Side-chain substitutions in a nanobody against profilin

The target was profilin from Palpitomonas bilix: MNSWKKLLVERLIEEDGAKGAVIWGLDGSVCACAGMSGSEAEFMEVDRVLEDPAEAKLRGVFLNGERFTVLSAPSGQCLKAICGDVVLTAAKSRTTIIAAMHTVSSDKLITTSGKGAEELAQELRESDC

The starting nanobody, numbered sequentially like the target, was: QVQLVESGGGSVQAGGSLRLSCAASGYTDTILIVGWFRQAPGKEREGVAALATFGGRTYYADSVKGRFTVSLDNAKNTVYLQMNSLKPEDTALYYCAAARRFRADRIFKGDYDYWGQGTQVTVSA

Backbone model:
Amino acid sequence: MNSWKKLLVERLIEEDGAKGAVIWGLDGSVCACAGMSGSEAEFMEVDRVLEDPAEAKLRGVFLNGERFTVLSAPSGQCLKAICGDVVLTAAKSRTTIIAAMHTVSSDKLITTSGKGAEELAQELRESDC
Amino acid sequence: QVQLVESGGGSVQAGGSLRLSCAASGYTDTILIVGWFRQAPGKEREGVAALATFGGRTYYADSVKGRFTVSLDNAKNTVYLQMNSLKPEDTALYYCAAARRFRADRIFKGDYDYWGQGTQVTVSA
Repeated sequence: MNSWKKLLVERLIEEDGAKGAVIWGLDGSVCACAGMSGSEAEFMEVDRVLEDPAEAKLRGVFLNGERFTVLSAPSGQCLKAICGDVVLTAAKSRTTIIAAMHTVSSDKLITTSGKGAEELAQELRESDC
Repeated sequence: QVQLVESGGGSVQAGGSLRLSCAASGYTDTILIVGWFRQAPGKEREGVAALATFGGRTYYADSVKGRFTVSLDNAKNTVYLQMNSLKPEDTALYYCAAARRFRADRIFKGDYDYWGQGTQVTVSA
């Protein structure tokens, strides 16, 4: 029981439709990824935004040469940002940071994108993980 | 598909101990919670103990806290319920259940996806 890779694929890719996802430990180690590399640069930027949401709302989130505009970043636990039709969702548990990217289409709302990452992070927090 | 098979039930005198086992097979890699439930005749099924598989956090009903211990052996894909200081009111059919999602504030009230057949525990005075 408890495979990070199978959990990521099942909950974030298959059930939630992410085009890429990563689960990091708080030290930036990659627990699992698919469709995203989980590079140190990606981790550092997502961690920076979660640590200082107010600055990120002013400056944006910079990933792989693209600037995402922050849509929501409550309390340093969650982030939702957009660049074109790509939505970035990040959510933090006690021991992990989960990030996922979705492509928004005409039949899918931005607010429903990334629900899998938010729900998984909450379940992990409730598990002391 | 997940299959759960309980074992270790039996008869014991009050004050005795038993260890129940729940062997899990199938696609278990994304199970987040395993719970023990029990049902005595004429009563509703109640939660007893649960274990979160990724963090190892445990939960106990107040009636068993300090007497029962839930644990996981990942190598054997088996969850145990060690029951010590057994009382006649612990007499019940004990079920193992597993879920791919849970809420900590509803640990014993949430819907579990997979259930075992149960194993009988009888505690005589």

All structures and binding outcomes here came from prediction, and none was measured.

The first design changed binder Phe102 to Ile in CDR3, where the phenylalanine made a backbone hydrogen bond to target Glu123. Compared with the starting sequence, the incumbent at this point, it showed a large loss of predicted affinity. No reliable pose emerged. Isoleucine branches close to the backbone and may have distorted the loop, or the aromatic ring itself may have been needed.

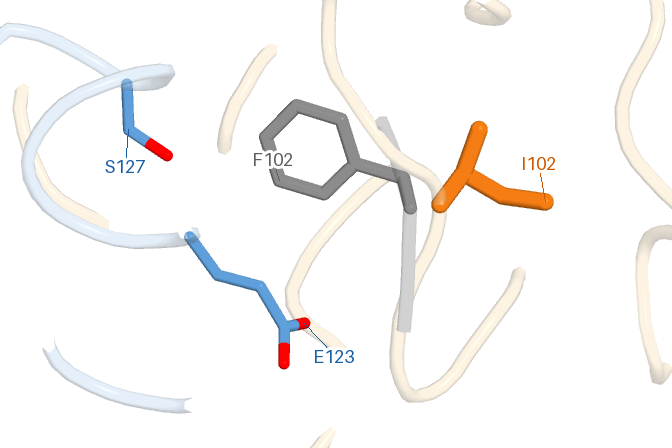
Phe102 to Ile overlaid on the earlier pose near Glu123 and Ser127, with the old side chain gray, the new one orange and target residues blue. Here and below, any dashes link polar atoms that lie close in one sampled model; the discussion ignores those that don't recur across predictions.

The next design combined Asp29 to Leu in CDR1 with Phe54 to Trp in CDR2. Asp29 lay against target Ser3 and formed a salt bridge with Lys6, while Phe54 rested on target Asn2, Ser3, Trp4 and Leu7. One would expect this variant to bind more weakly than the incumbent. Leu29 added contacts with target Met1 and Asn2 but had no salt bridge, and Trp54 reached target Leu124. The lost charge pair was a plausible cause, though the two effects could not be separated.

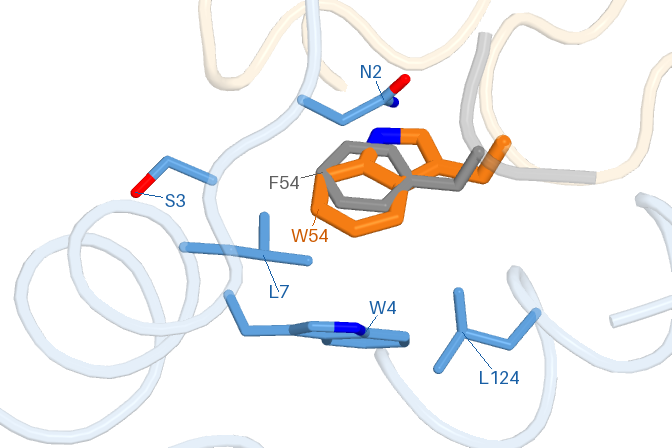
Phe54 to Trp with target Asn2, Ser3, Trp4, Leu7 and Leu124.

Val34 to Met in CDR1 was then paired with Ala104 to Val in CDR3. Val34 only grazed target Met1, and Ala104 lay against target Glu126, hydrogen-bonding to it through the backbone. For predicted binding, the pair was highly beneficial, and this design became the incumbent. Met34 now packed against Met1, while Val104 kept the alanine's contacts. Larger hydrophobic side chains probably filled space better, but neither substitution could be credited alone.

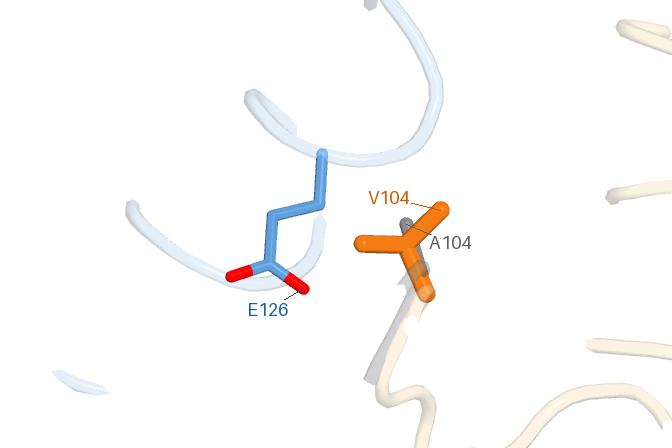
Ala104 to Val beside target Glu126.

In CDR2, Arg57 to Leu replaced a residue that touched target Ser127 and Asp128 and formed a salt bridge with the latter. Relative to the incumbent, the variant showed a steep drop in computed affinity, and it could not be placed on the target with confidence. A shorter, uncharged side chain presumably had little to offer this acidic end of the target chain.

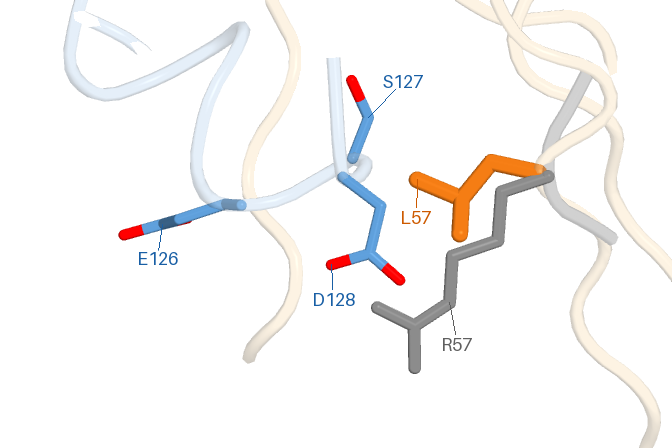
Arg57 to Leu overlaid on the earlier pose near target Glu126, Ser127 and Asp128.

Asp29 to Leu was next tried by itself. The aspartate packed against target Ser3 and Lys6, with a backbone hydrogen bond to the first and a salt bridge to the second. One would expect weaker binding than with the incumbent. Leucine preserved the packing and the backbone bond and lost only the salt bridge, which suggested that negative charge mattered here.

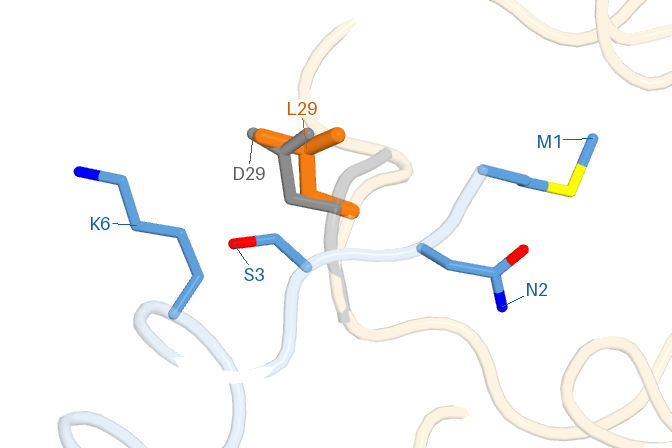
Asp29 to Leu with target Met1, Asn2, Ser3 and Lys6.

Another design changed Val104 to Pro, at the position that lay against target Glu126 and made a backbone hydrogen bond to it. This was harmful to predicted binding, so valine stayed. Proline still touched Glu126, but the hydrogen bond was gone. Unlike alanine and valine, proline has no backbone NH to donate, which likely explained the loss.

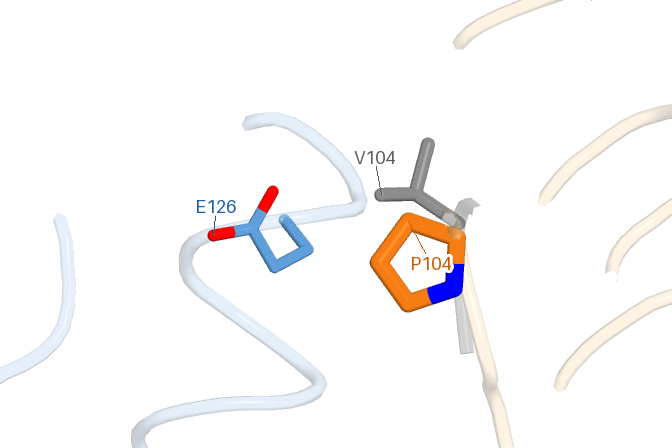
Val104 to Pro beside target Glu126.

Asp29 to Glu lengthened by one methylene the side chain that touched target Ser3 and paired with Lys6. The variant showed a gain in predicted affinity and replaced the incumbent. Glu29 kept the salt bridge and the backbone bond to Ser3 and added a backbone bond to target Asn2, although framework Asn77 stopped packing against target Met1. The extra reach may have let the loop settle more comfortably while retaining the charge that leucine lacked.

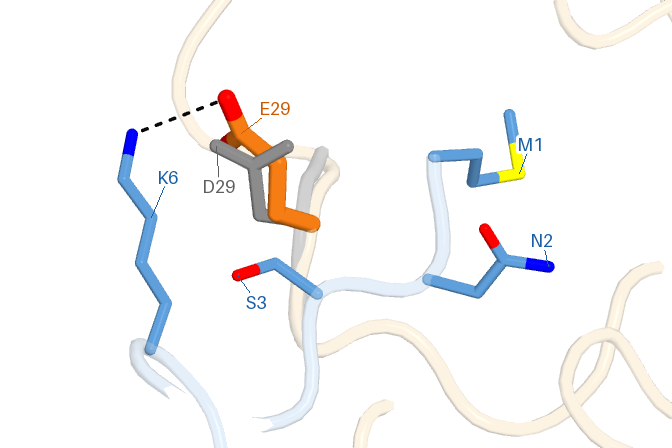
Asp29 to Glu with target Met1, Asn2, Ser3 and Lys6.

In CDR3, Arg101 to Gln altered a residue that formed salt bridges with target Glu15, Glu119 and Glu123 while lying against the like-charged target Arg11. One would expect this variant to bind far more weakly than the incumbent, and it yielded no dependable pose. Any relief from repulsion by Arg11 was apparently outweighed by the loss of attraction to the glutamates.

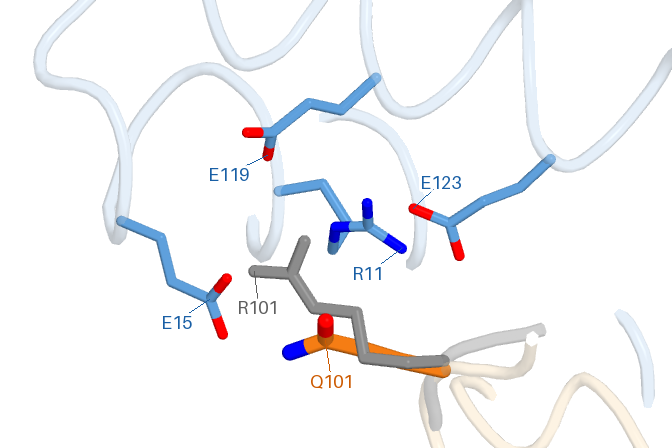
Arg101 to Gln overlaid on the earlier pose near target Arg11, Glu15, Glu119 and Glu123.

Arg101 to Pro changed the same partner of that acidic cluster. For modelled binding it was very harmful, and again the binder's position was uncertain. Proline might have strained the loop, but the missing positive charge was the simplest explanation for both substitutions at this site.

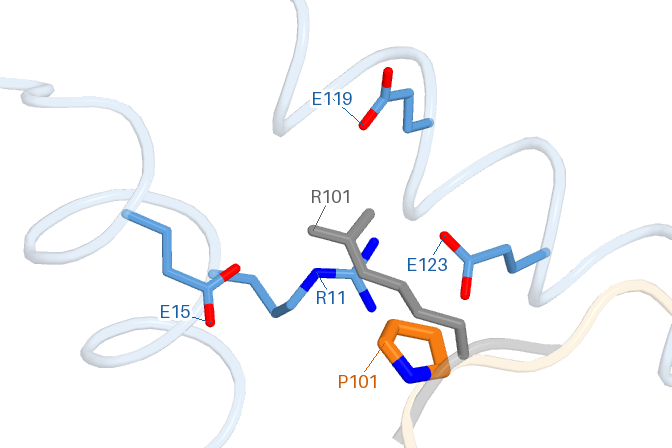
Arg101 to Pro overlaid on the earlier pose near target Arg11, Glu15, Glu119 and Glu123.

Phe54 to Leu put an aliphatic side chain in place of the ring that rested on target Asn2, Ser3, Trp4 and Leu7. Against the incumbent, the variant showed a large fall in computed affinity. Leu54 retained Asn2 and Trp4 and reached target Leu124, but left Ser3 and Leu7. Other contacts shifted too: new hydrogen bonds formed to Asn2, while binder Leu32 and Leu72 lost their packing on target Glu123 and Met1, respectively. A broad, flat ring seemed to fit this patch better.

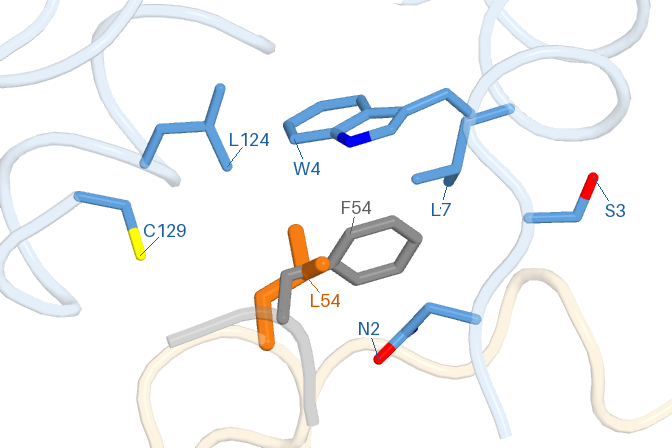
Phe54 to Leu with target Asn2, Ser3, Trp4, Leu7 and Leu124.

In CDR1, Tyr27 to Trp exchanged a residue that hydrogen-bonded to target Glu10. One would expect much weaker binding than with the incumbent. Trp27 touched target Met1 and made a backbone hydrogen bond with Lys6, and binder Arg100 gained a salt bridge to target Glu15. However, the Glu10 bond vanished, and binder Glu29 lost its hold on Ser3 and its salt bridge to Lys6. The bulkier ring, lacking a hydroxyl, probably displaced its neighbors in the loop.

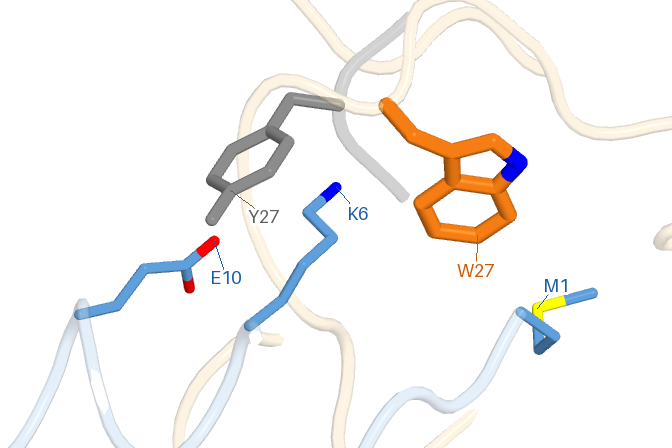
Tyr27 to Trp with target Met1, Lys6 and Glu10.

Gly55 to Ser added a side chain in CDR2 where the binder scarcely reached target Cys129. This was beneficial to predicted binding, and the design became the incumbent. Ser55 packed against Cys129 and hydrogen-bonded to the backbone of target Ser127. A small hydroxyl-bearing side chain seemed to suit the space, enough to offset the packing that binder Arg57 lost on Ser127 and binder Phe102 lost on Glu123.

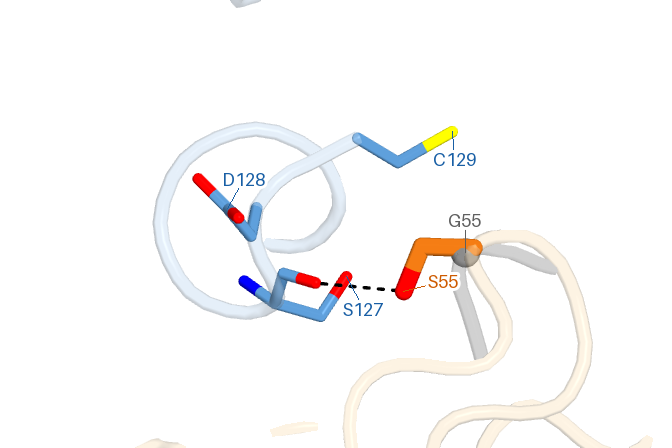
Gly55 to Ser with target Ser127, Asp128 and Cys129.

Ser55 to Asn was then combined with Arg103 to Asp in CDR3. The serine engaged target Ser127 and Cys129, whereas Arg103 only brushed target Glu126. The variant showed a large loss of predicted affinity relative to the incumbent and had no trustworthy pose. Asparagine may have fitted poorly, or aspartate may have been repelled by the acidic surface, but neither was tested alone.

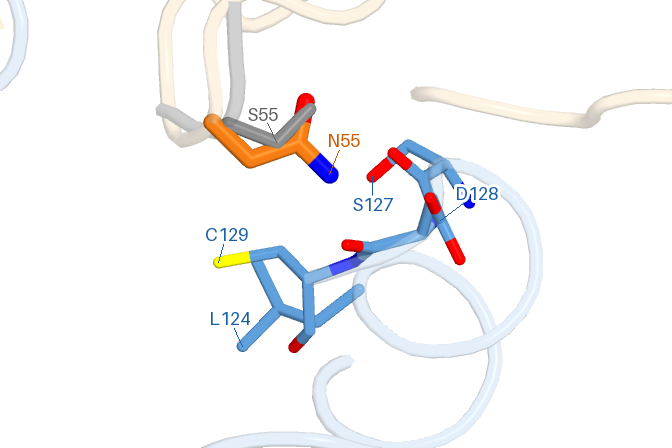
Ser55 to Asn overlaid on the earlier pose near target Leu124, Ser127, Asp128 and Cys129.

Ala52 to Trp and Ser55 to Lys were made together in CDR2. Ala52 had little contact with target Ser127, while Ser55 bonded to that residue's backbone and touched Cys129. One would expect this variant to bind far less tightly than the incumbent. Trp52 packed against target Leu124, Ser127 and Cys129 and hydrogen-bonded to Ser127, while Lys55 kept only the Cys129 contact. Binder Asn74 gained a bond to target Asn2, but binder Leu32 and Arg101 both let go of target Glu123. The combined bulk may have pushed the binder away from that helix.

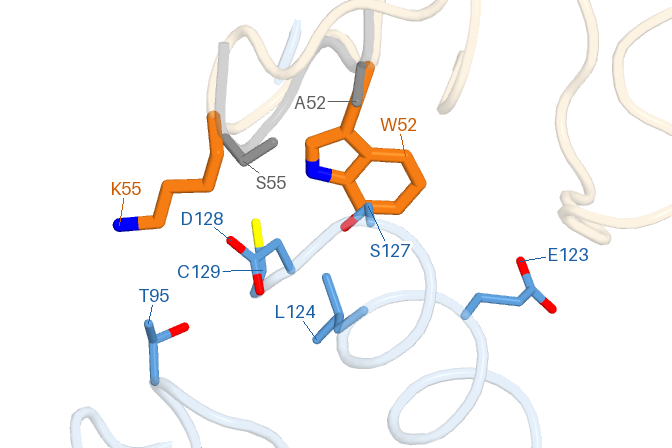
Ala52 to Trp and Ser55 to Lys with target Glu123, Leu124, Ser127, Asp128 and Cys129.

Thr30 to Tyr enlarged a CDR1 residue that packed against target Lys6, Leu7 and Glu10 and hydrogen-bonded to Glu10. For predicted binding, it was strongly harmful. Tyr30 still touched Leu7 and Glu10, but it left Lys6, and neither it nor binder Tyr27 hydrogen-bonded to Glu10. New salt bridges from binder Arg100 to target Glu10 and Glu15 did not compensate. The ring was probably too large for a site where threonine sat close to the helix.

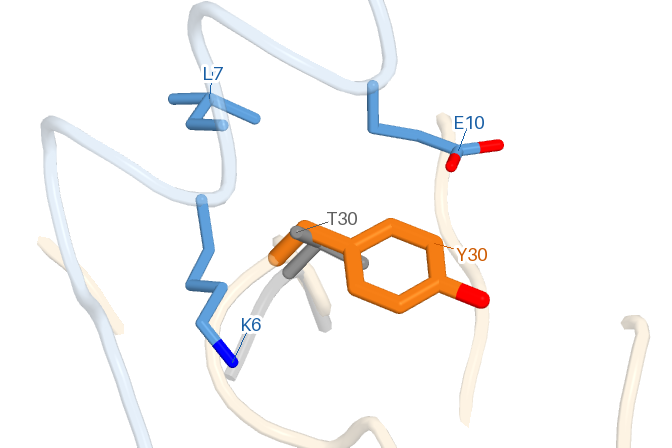
Thr30 to Tyr with target Lys6, Leu7 and Glu10.

The best design overall carried Asp29 to Glu, Val34 to Met, Gly55 to Ser and Ala104 to Val. It had a confidently modelled interface and was predicted to bind far better than the starting nanobody.

Its sequence was: QVQLVESGGGSVQAGGSLRLSCAASGYTETILIMGWFRQAPGKEREGVAALATFSGRTYYADSVKGRFTVSLDNAKNTVYLQMNSLKPEDTALYYCAAARRFRVDRIFKGDYDYWGQGTQVTVSA

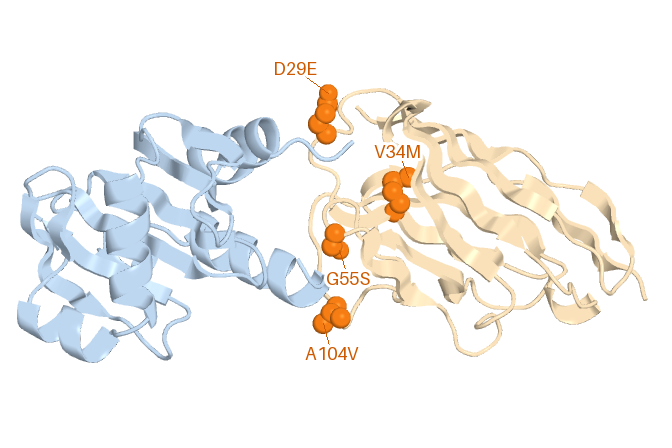
The final complex, with the target pale blue, the binder pale orange and the side chains that differ from the start as orange spheres.

Taken together, the predictions favored a binder that gripped both ends of the profilin chain. Near the amino terminus, they favored an acid at binder position 29, preferably glutamate, for target Lys6; the hydroxyls of Tyr27 and Thr30 for target Glu10; and the ring of Phe54 against target Asn2 through Leu7. Toward the carboxyl terminus, they favored Arg101 among the target's glutamates, Arg57 at target Asp128, Phe102 beside the target helix, and a small polar Ser55 at target Ser127 and Cys129. Met34 against target Met1 and Val104 against target Glu126 were favored as a pair, with position 104 keeping its backbone hydrogen bond.

The predictions disfavored removing the charges at binder positions 29, 57 and 101, putting proline at 104, replacing either phenylalanine with an aliphatic residue, and adding bulk at 27, 30 or jointly at 52 and 55. New contacts generally did not improve modelled binding when they came at the cost of established salt bridges and hydrogen bonds.